The target was a DUF2442 domain-containing protein from Chloroflexota, possibly just one domain of it.

Target sequence: MVWIVDAKYVKDYQIWLRFNDNTEKIIDFKQKIFSENRRIFMPLKDMEYFKQVFLNRDSDTIQWPNGADIAPETLYGWQPIPVLQREPAM

Starting nanobody (VHH), numbered sequentially: QVQLVQSGGGLVQAGGSLRLSCAASVRGFRILIMGWYRQAPGKQRELVADIILGDTLNYADSGKGRFTISRDNAKNTVYLQMNRLKPEDTAVYYCHAIVLSRDVLDAWGQGTQVTVSS

Modelled complex:
Amino acid sequence: MVWIVDAKYVKDYQIWLRFNDNTEKIIDFKQKIFSENRRIFMPLKDMEYFKQVFLNRDSDTIQWPNGADIAPETLYGWQPIPVLQREPAM
Amino acid sequence: QVQLVQSGGGLVQAGGSLRLSCAASVRGFRILIMGWYRQAPGKQRELVADIILGDTLNYADSGKGRFTISRDNAKNTVYLQMNRLKPEDTAVYYCHAIVLSRDVLDAWGQGTQVTVSS
């Protein structure tokens, strides 16, 4: 079971997250937000609204003022900002 | 309480190389992103390269293949190696860090002039 213990807006559409296992990610939400059609997420296309993200201590996930949130498990599986190409471990 | 001190830069002929350094004095702060921006006369400041969470390297197209960003975690220092410099690379280069304490904060270095003569 994973949950978010800390979250901060960084820049652009990027949020830093720390999970209960001390995993940290910076996730870029731009592509998901601009492909999203659900009404509750439409305000997130406005960067000034996106910046209002906060950690809801009752649900242990990130949320926006209109109630939009994203499940911790979804965030945990989200691809972070890409790492430079390296040889795969064999 | 975050100070970024830059070194390196100067005048170089086209085709030459320069290495920029930026040392972070971070007390009570964690560095989330650290890297380099540049601003040429009459242009907006633009990203050159940064390191995200100490291990993810990100390069702007303008310097890709010619510029290499690296870090020394023991010294909280990032480096920008710039090879095969062109007159178009002439700009003031700024070290930039995004740091975390209670909140996320931006910090900027003082800037260093890089001038590439034809």

Structures and binding changes alike came from a model's assessment of each variant's interface, not from measurement.

Trial 1, R102D in CDR3, was predicted to bind about as well as the starting design, which remained the running best. R102 had made a backbone hydrogen bond to target K8, whereas D102 only grazed that lysine. Neither the bond nor the positive charge appeared essential.

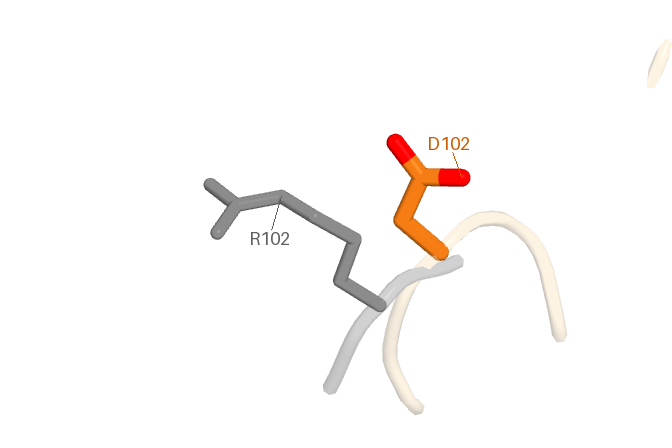
R102D, with no target residue near enough to draw; close-ups show old side chains in gray, new ones in orange and target residues in blue. In every panel, a dashed line is a polar contact in that particular model; a bond that most other predictions lack is treated as absent in the text.

For this binder, L32Y in CDR1 hindered predicted binding, and trial 2 was set aside. L32 had rested against target W16, but the variant could not be placed reliably. Tyrosine may have been too bulky or too polar beside the tryptophan ring.

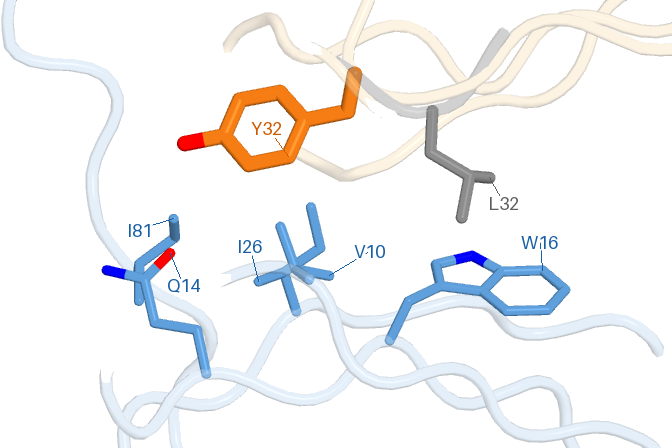
L32Y with target V10, Q14, W16, I26 and I81.

With L53V in CDR2, trial 3, modelled binding suffered and the starting design stayed. L53 had packed against target K25 and I26, while the valine variant had no dependable pose. A shorter side chain, branched next to the backbone, perhaps could not fill the same space.

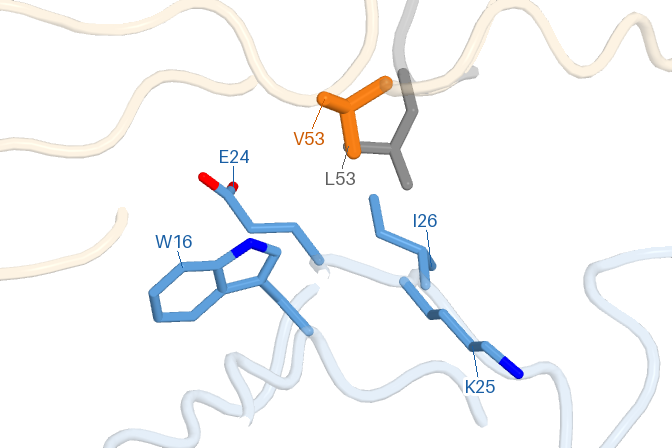
L53V with target W16, E24, K25 and I26.

Trial 4, R30K+I98Y, was predicted to bind better and became the running best. In CDR1, K30 kept the salt bridge that arginine had made with target E24 and also packed against that residue. In CDR3, Y98 lay on target V10 and K11 as isoleucine had, plausibly offering a broader face to the valine and the lysine's hydrocarbon stem. The gain could not be assigned to either replacement alone.

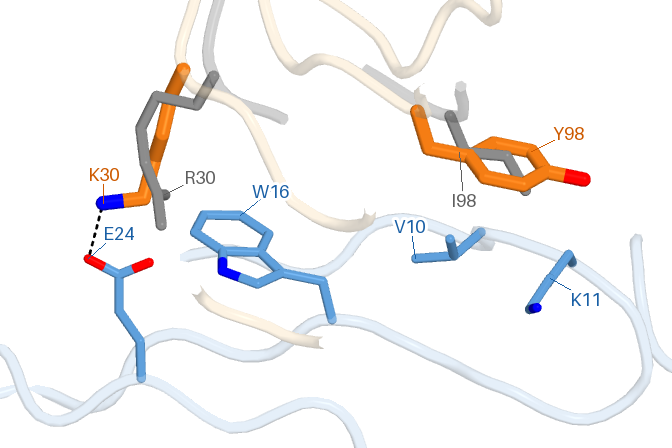
R30K+I98Y with target V10, K11, W16 and E24.

In trial 5, I52Y in CDR2 helped predicted binding greatly and was carried forward. I52 had packed only against target I26. Tyrosine kept that contact, reached target Q14 and I81, and hydrogen-bonded to Q14. A large ring with a polar tip seemed to suit this patch of two isoleucines and an amide, even though binder L53 lost its hold on target K25 and I26.

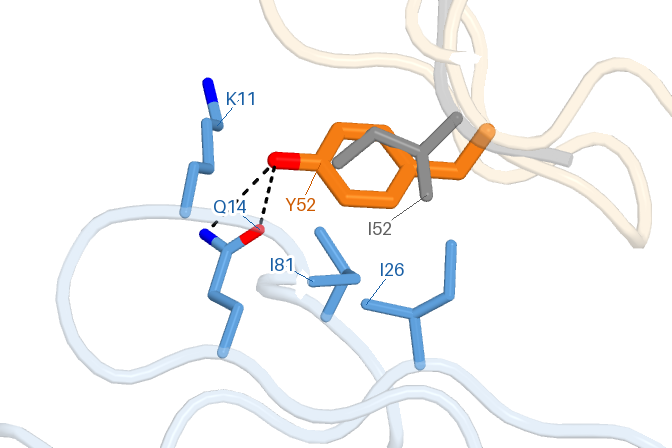
I52Y with target K11, Q14, I26 and I81.

When trial 6 introduced I33A+Y98H, modelled binding suffered badly, and the pair was discarded. I33 in CDR1 had been packing against target K11 and I26, and Y98 against target V10 and K11. No trustworthy pose emerged. Both replacements removed nonpolar surface around the same target lysine, so either or both could have been responsible.

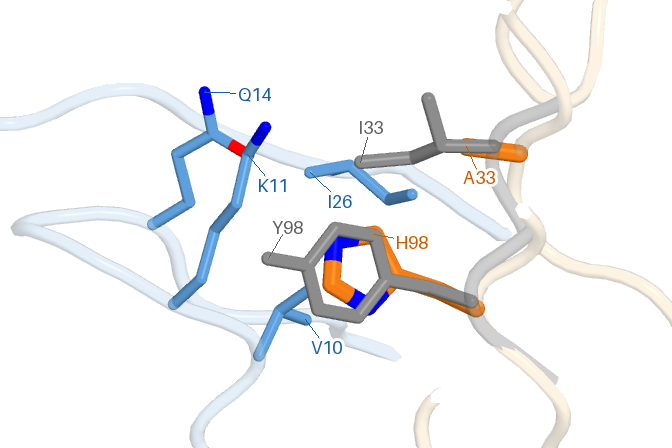
I33A+Y98H with target V10, K11, Q14 and I26.

Trial 7, K30R+L105G, came out worse than the running best in the prediction and was not kept. R30 retained both the salt bridge and the packing with target E24, and CDR3 position 105 had no consistent target contact before or after. The contacts did not explain the decline, though glycine might have loosened the loop.

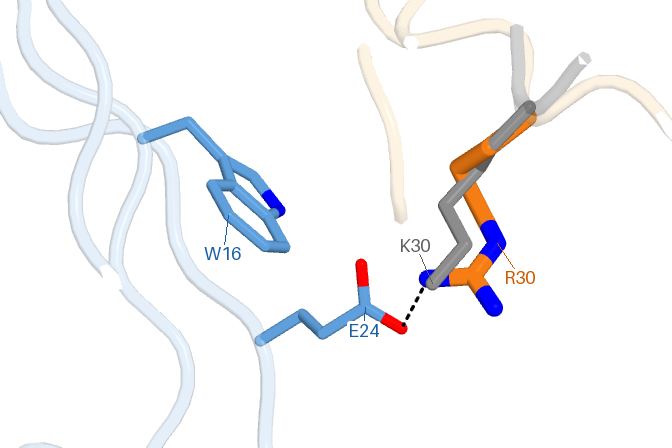
The K30R replacement with target W16 and E24.

Y52F+L53I+Y59L, all in CDR2, severely hindered predicted binding in trial 8, leaving the running best unchanged. Y52 had been hydrogen-bonding to target Q14, L53 had been leaning on target E24, and Y59 had only brushed target L84 and Q85. The variant's placement was uncertain. Phenylalanine lacks tyrosine's hydroxyl, and isoleucine branches early like the valine of trial 3, but these possible causes could not be separated.

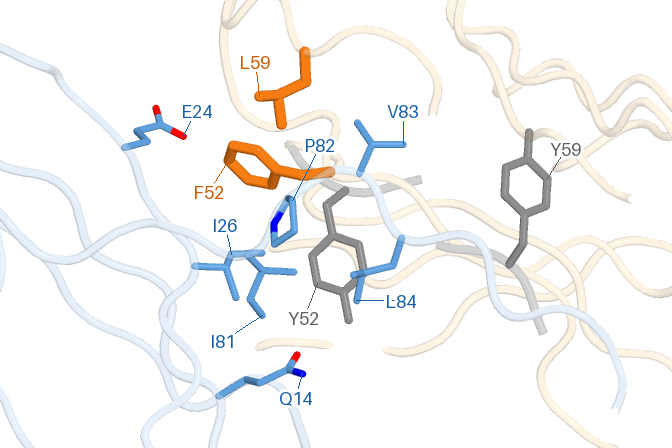
The Y52F and Y59L replacements with target Q14, E24, I26, I81, P82, V83 and L84.

With K30R+Y52I, trial 9, computed binding fell sharply, and neither reversion was retained. R30 still formed a salt bridge with target E24 but no longer packed against it. I52 held only target I26, giving up Q14 and I81. Binder L53 recovered target K25 and I26, while binder I33 lost target K11. Given trial 5, removing the tyrosine was probably the main cost.

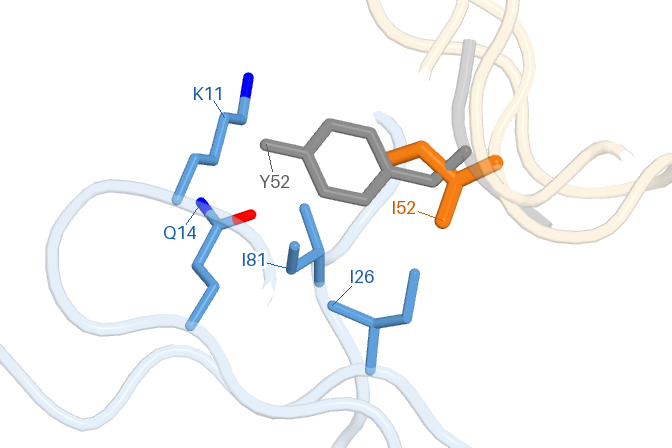
The Y52I replacement with target K11, Q14, I26 and I81.

Trial 10, D55K+T56Y+S101G, was predicted to outperform the running best and replaced it. In CDR2, T56 had made no lasting target contact, whereas Y56 packed against target P80; aromatic rings often sit well on proline. Position 55 in CDR2 and position 101 in CDR3 had no stable contact either way. Binder L53 regained target K25 and I26, and binder I33 lost target K11. The proline contact was a plausible contributor, but this trial did not isolate it.

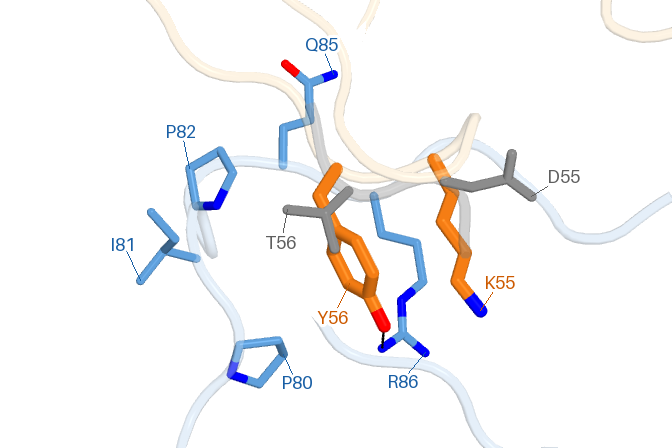
The D55K and T56Y replacements with target P80, I81, P82, Q85 and R86.

For this binder, L32F+L53F+Y56N was a major setback to predicted binding, so trial 11 was dropped. L32 had contacted target W16, L53 target E24, K25 and I26, and Y56 target P80. The model could not settle on a pose. Rings in place of the two leucines may have crowded the interface, while asparagine offered little nonpolar surface to the proline.

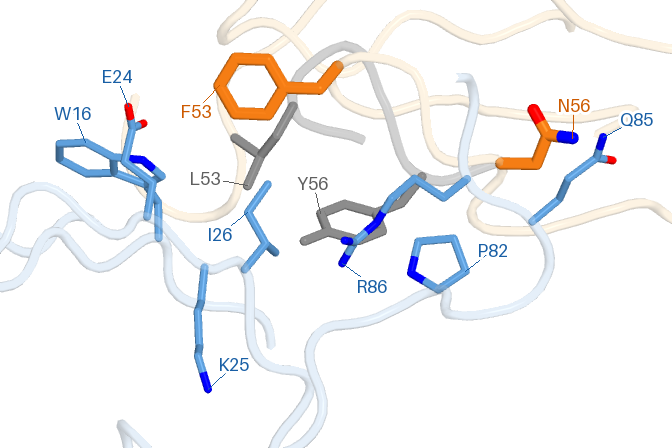
The L53F and Y56N replacements, laid onto the earlier design's pose, with target W16, E24, K25, I26, P82, Q85 and R86.

On D50L in CDR2, trial 12, modelled binding deteriorated steeply, and aspartate stayed. D50 had formed a salt bridge with target K11 in the starting design but hardly touched it in the running best, and the leucine variant gave no reliable pose. So faint a contact did not explain so large a loss. A negative charge near the lysine may still have mattered, or aspartate may have supported the binder's own shape.

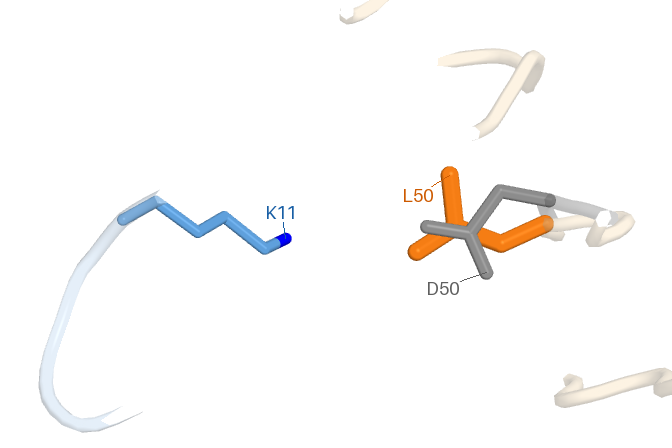
D50L, laid onto the earlier design's pose, with target K11.

Trial 13, Y56M, had weaker predicted binding than the running best and was not adopted. Methionine still packed against target P80, so merely reaching the proline seemed insufficient. A flat, rigid ring probably matched it better than a flexible chain.

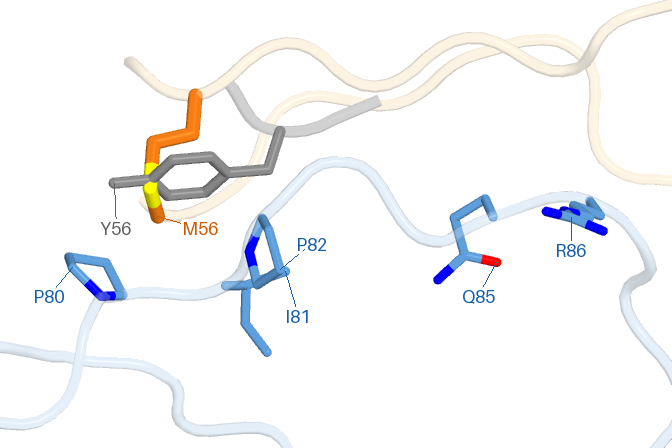
Y56M with target P80, I81, P82, Q85 and R86.

In trial 14, Y52F+L53F+L100F greatly hindered computed binding and was rejected. Y52 had engaged target Q14, I26 and I81, L53 had lain along target E24 to I26, and L100 in CDR3 had packed against target K8 and W16. No credible pose was found. Losing the hydroxyl and enlarging the leucines were both possible causes, and Y52F was never tested alone.

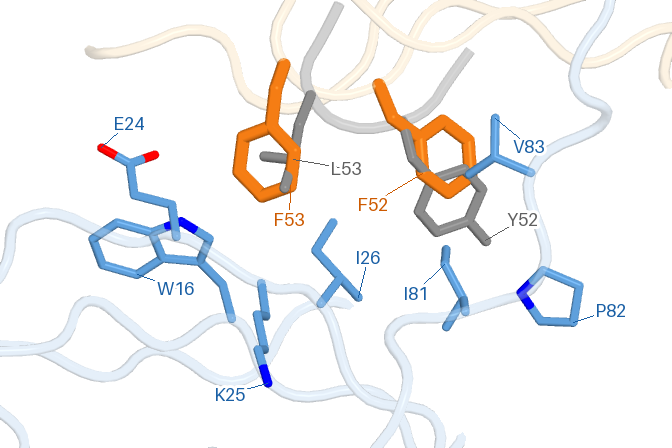
The Y52F and L53F replacements with target W16, E24, K25, I26, I81, P82 and V83.

With Y98M, trial 15, predicted binding declined, and tyrosine was kept. Y98 had covered both target V10 and K11, while methionine held only V10. This suggested that spanning both residues mattered, although it did not show that tyrosine beat the original isoleucine, which had also reached both.

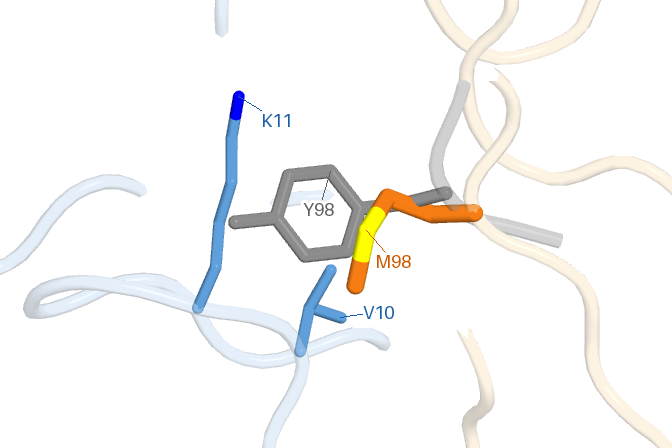
Y98M with target V10 and K11.

Trial 16, K55D, was modelled as worse than the running best, which stood. Neither residue made a persistent target contact, yet the interface shifted. Binder I33 picked up target K11 and binder D50 formed a salt bridge with it, but I33 lost target I26, and binder L53 lost target K25 and I26. K55 thus appeared to have contributed indirectly in trial 10, perhaps by favoring an arrangement that kept I26 covered.

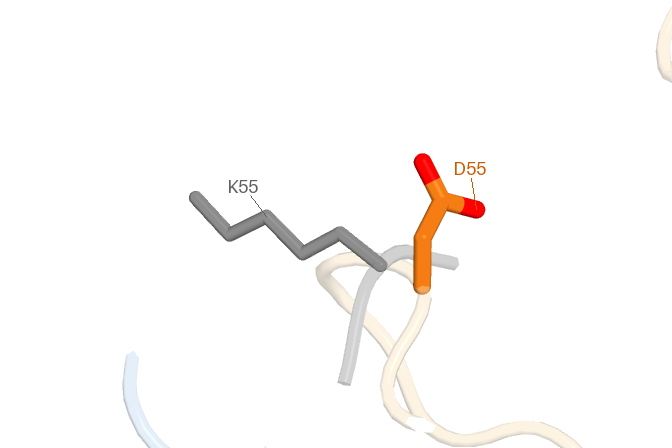
K55D, with no target residue near enough to draw.

The best design overall came from trial 10 and carried R30K+I52Y+D55K+T56Y+I98Y+S101G. It was predicted to bind far better than the starting design, with a confidently modelled interface.

Final sequence: QVQLVQSGGGLVQAGGSLRLSCAASVRGFKILIMGWYRQAPGKQRELVADIYLGKYLNYADSGKGRFTISRDNAKNTVYLQMNRLKPEDTAVYYCHAYVLGRDVLDAWGQGTQVTVSS

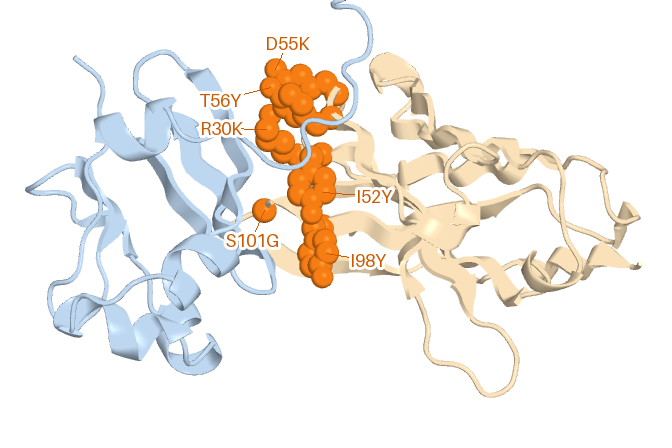
The whole final complex, with the target in pale blue, the binder in pale orange and side chains that differ from the start as orange spheres.

Overall, the predictions favored a binder that covered the target's exposed strands with well-fitted nonpolar side chains and reached the nearby loop with tyrosines. The clearest preference was binder Y52, packing on target Q14, I26 and I81 and hydrogen-bonding to Q14. Tyrosine also beat methionine at binder position 56, over target P80, and at 98, over target V10 and K11. Aliphatic residues supplied the rest of the core: binder L32 and L100 on target W16, binder I33 and L53 on target I26, and binder V104 on target K8 and V10.

Among charged residues, the best design paired binder K30 with target E24 and binder D103 with target K8, though the latter pairing was never tested. Binder D50 and K55 were favored despite little or no direct contact, while binder position 102 tolerated a charge reversal in the starting design. The predictions argued against a tyrosine at binder position 32, a valine at 53, a leucine at 50 and an aspartate at 55. Phenylalanine at 32, 52, 53 or 100 and smaller side chains at 33 also looked risky, though these were tried only in combinations.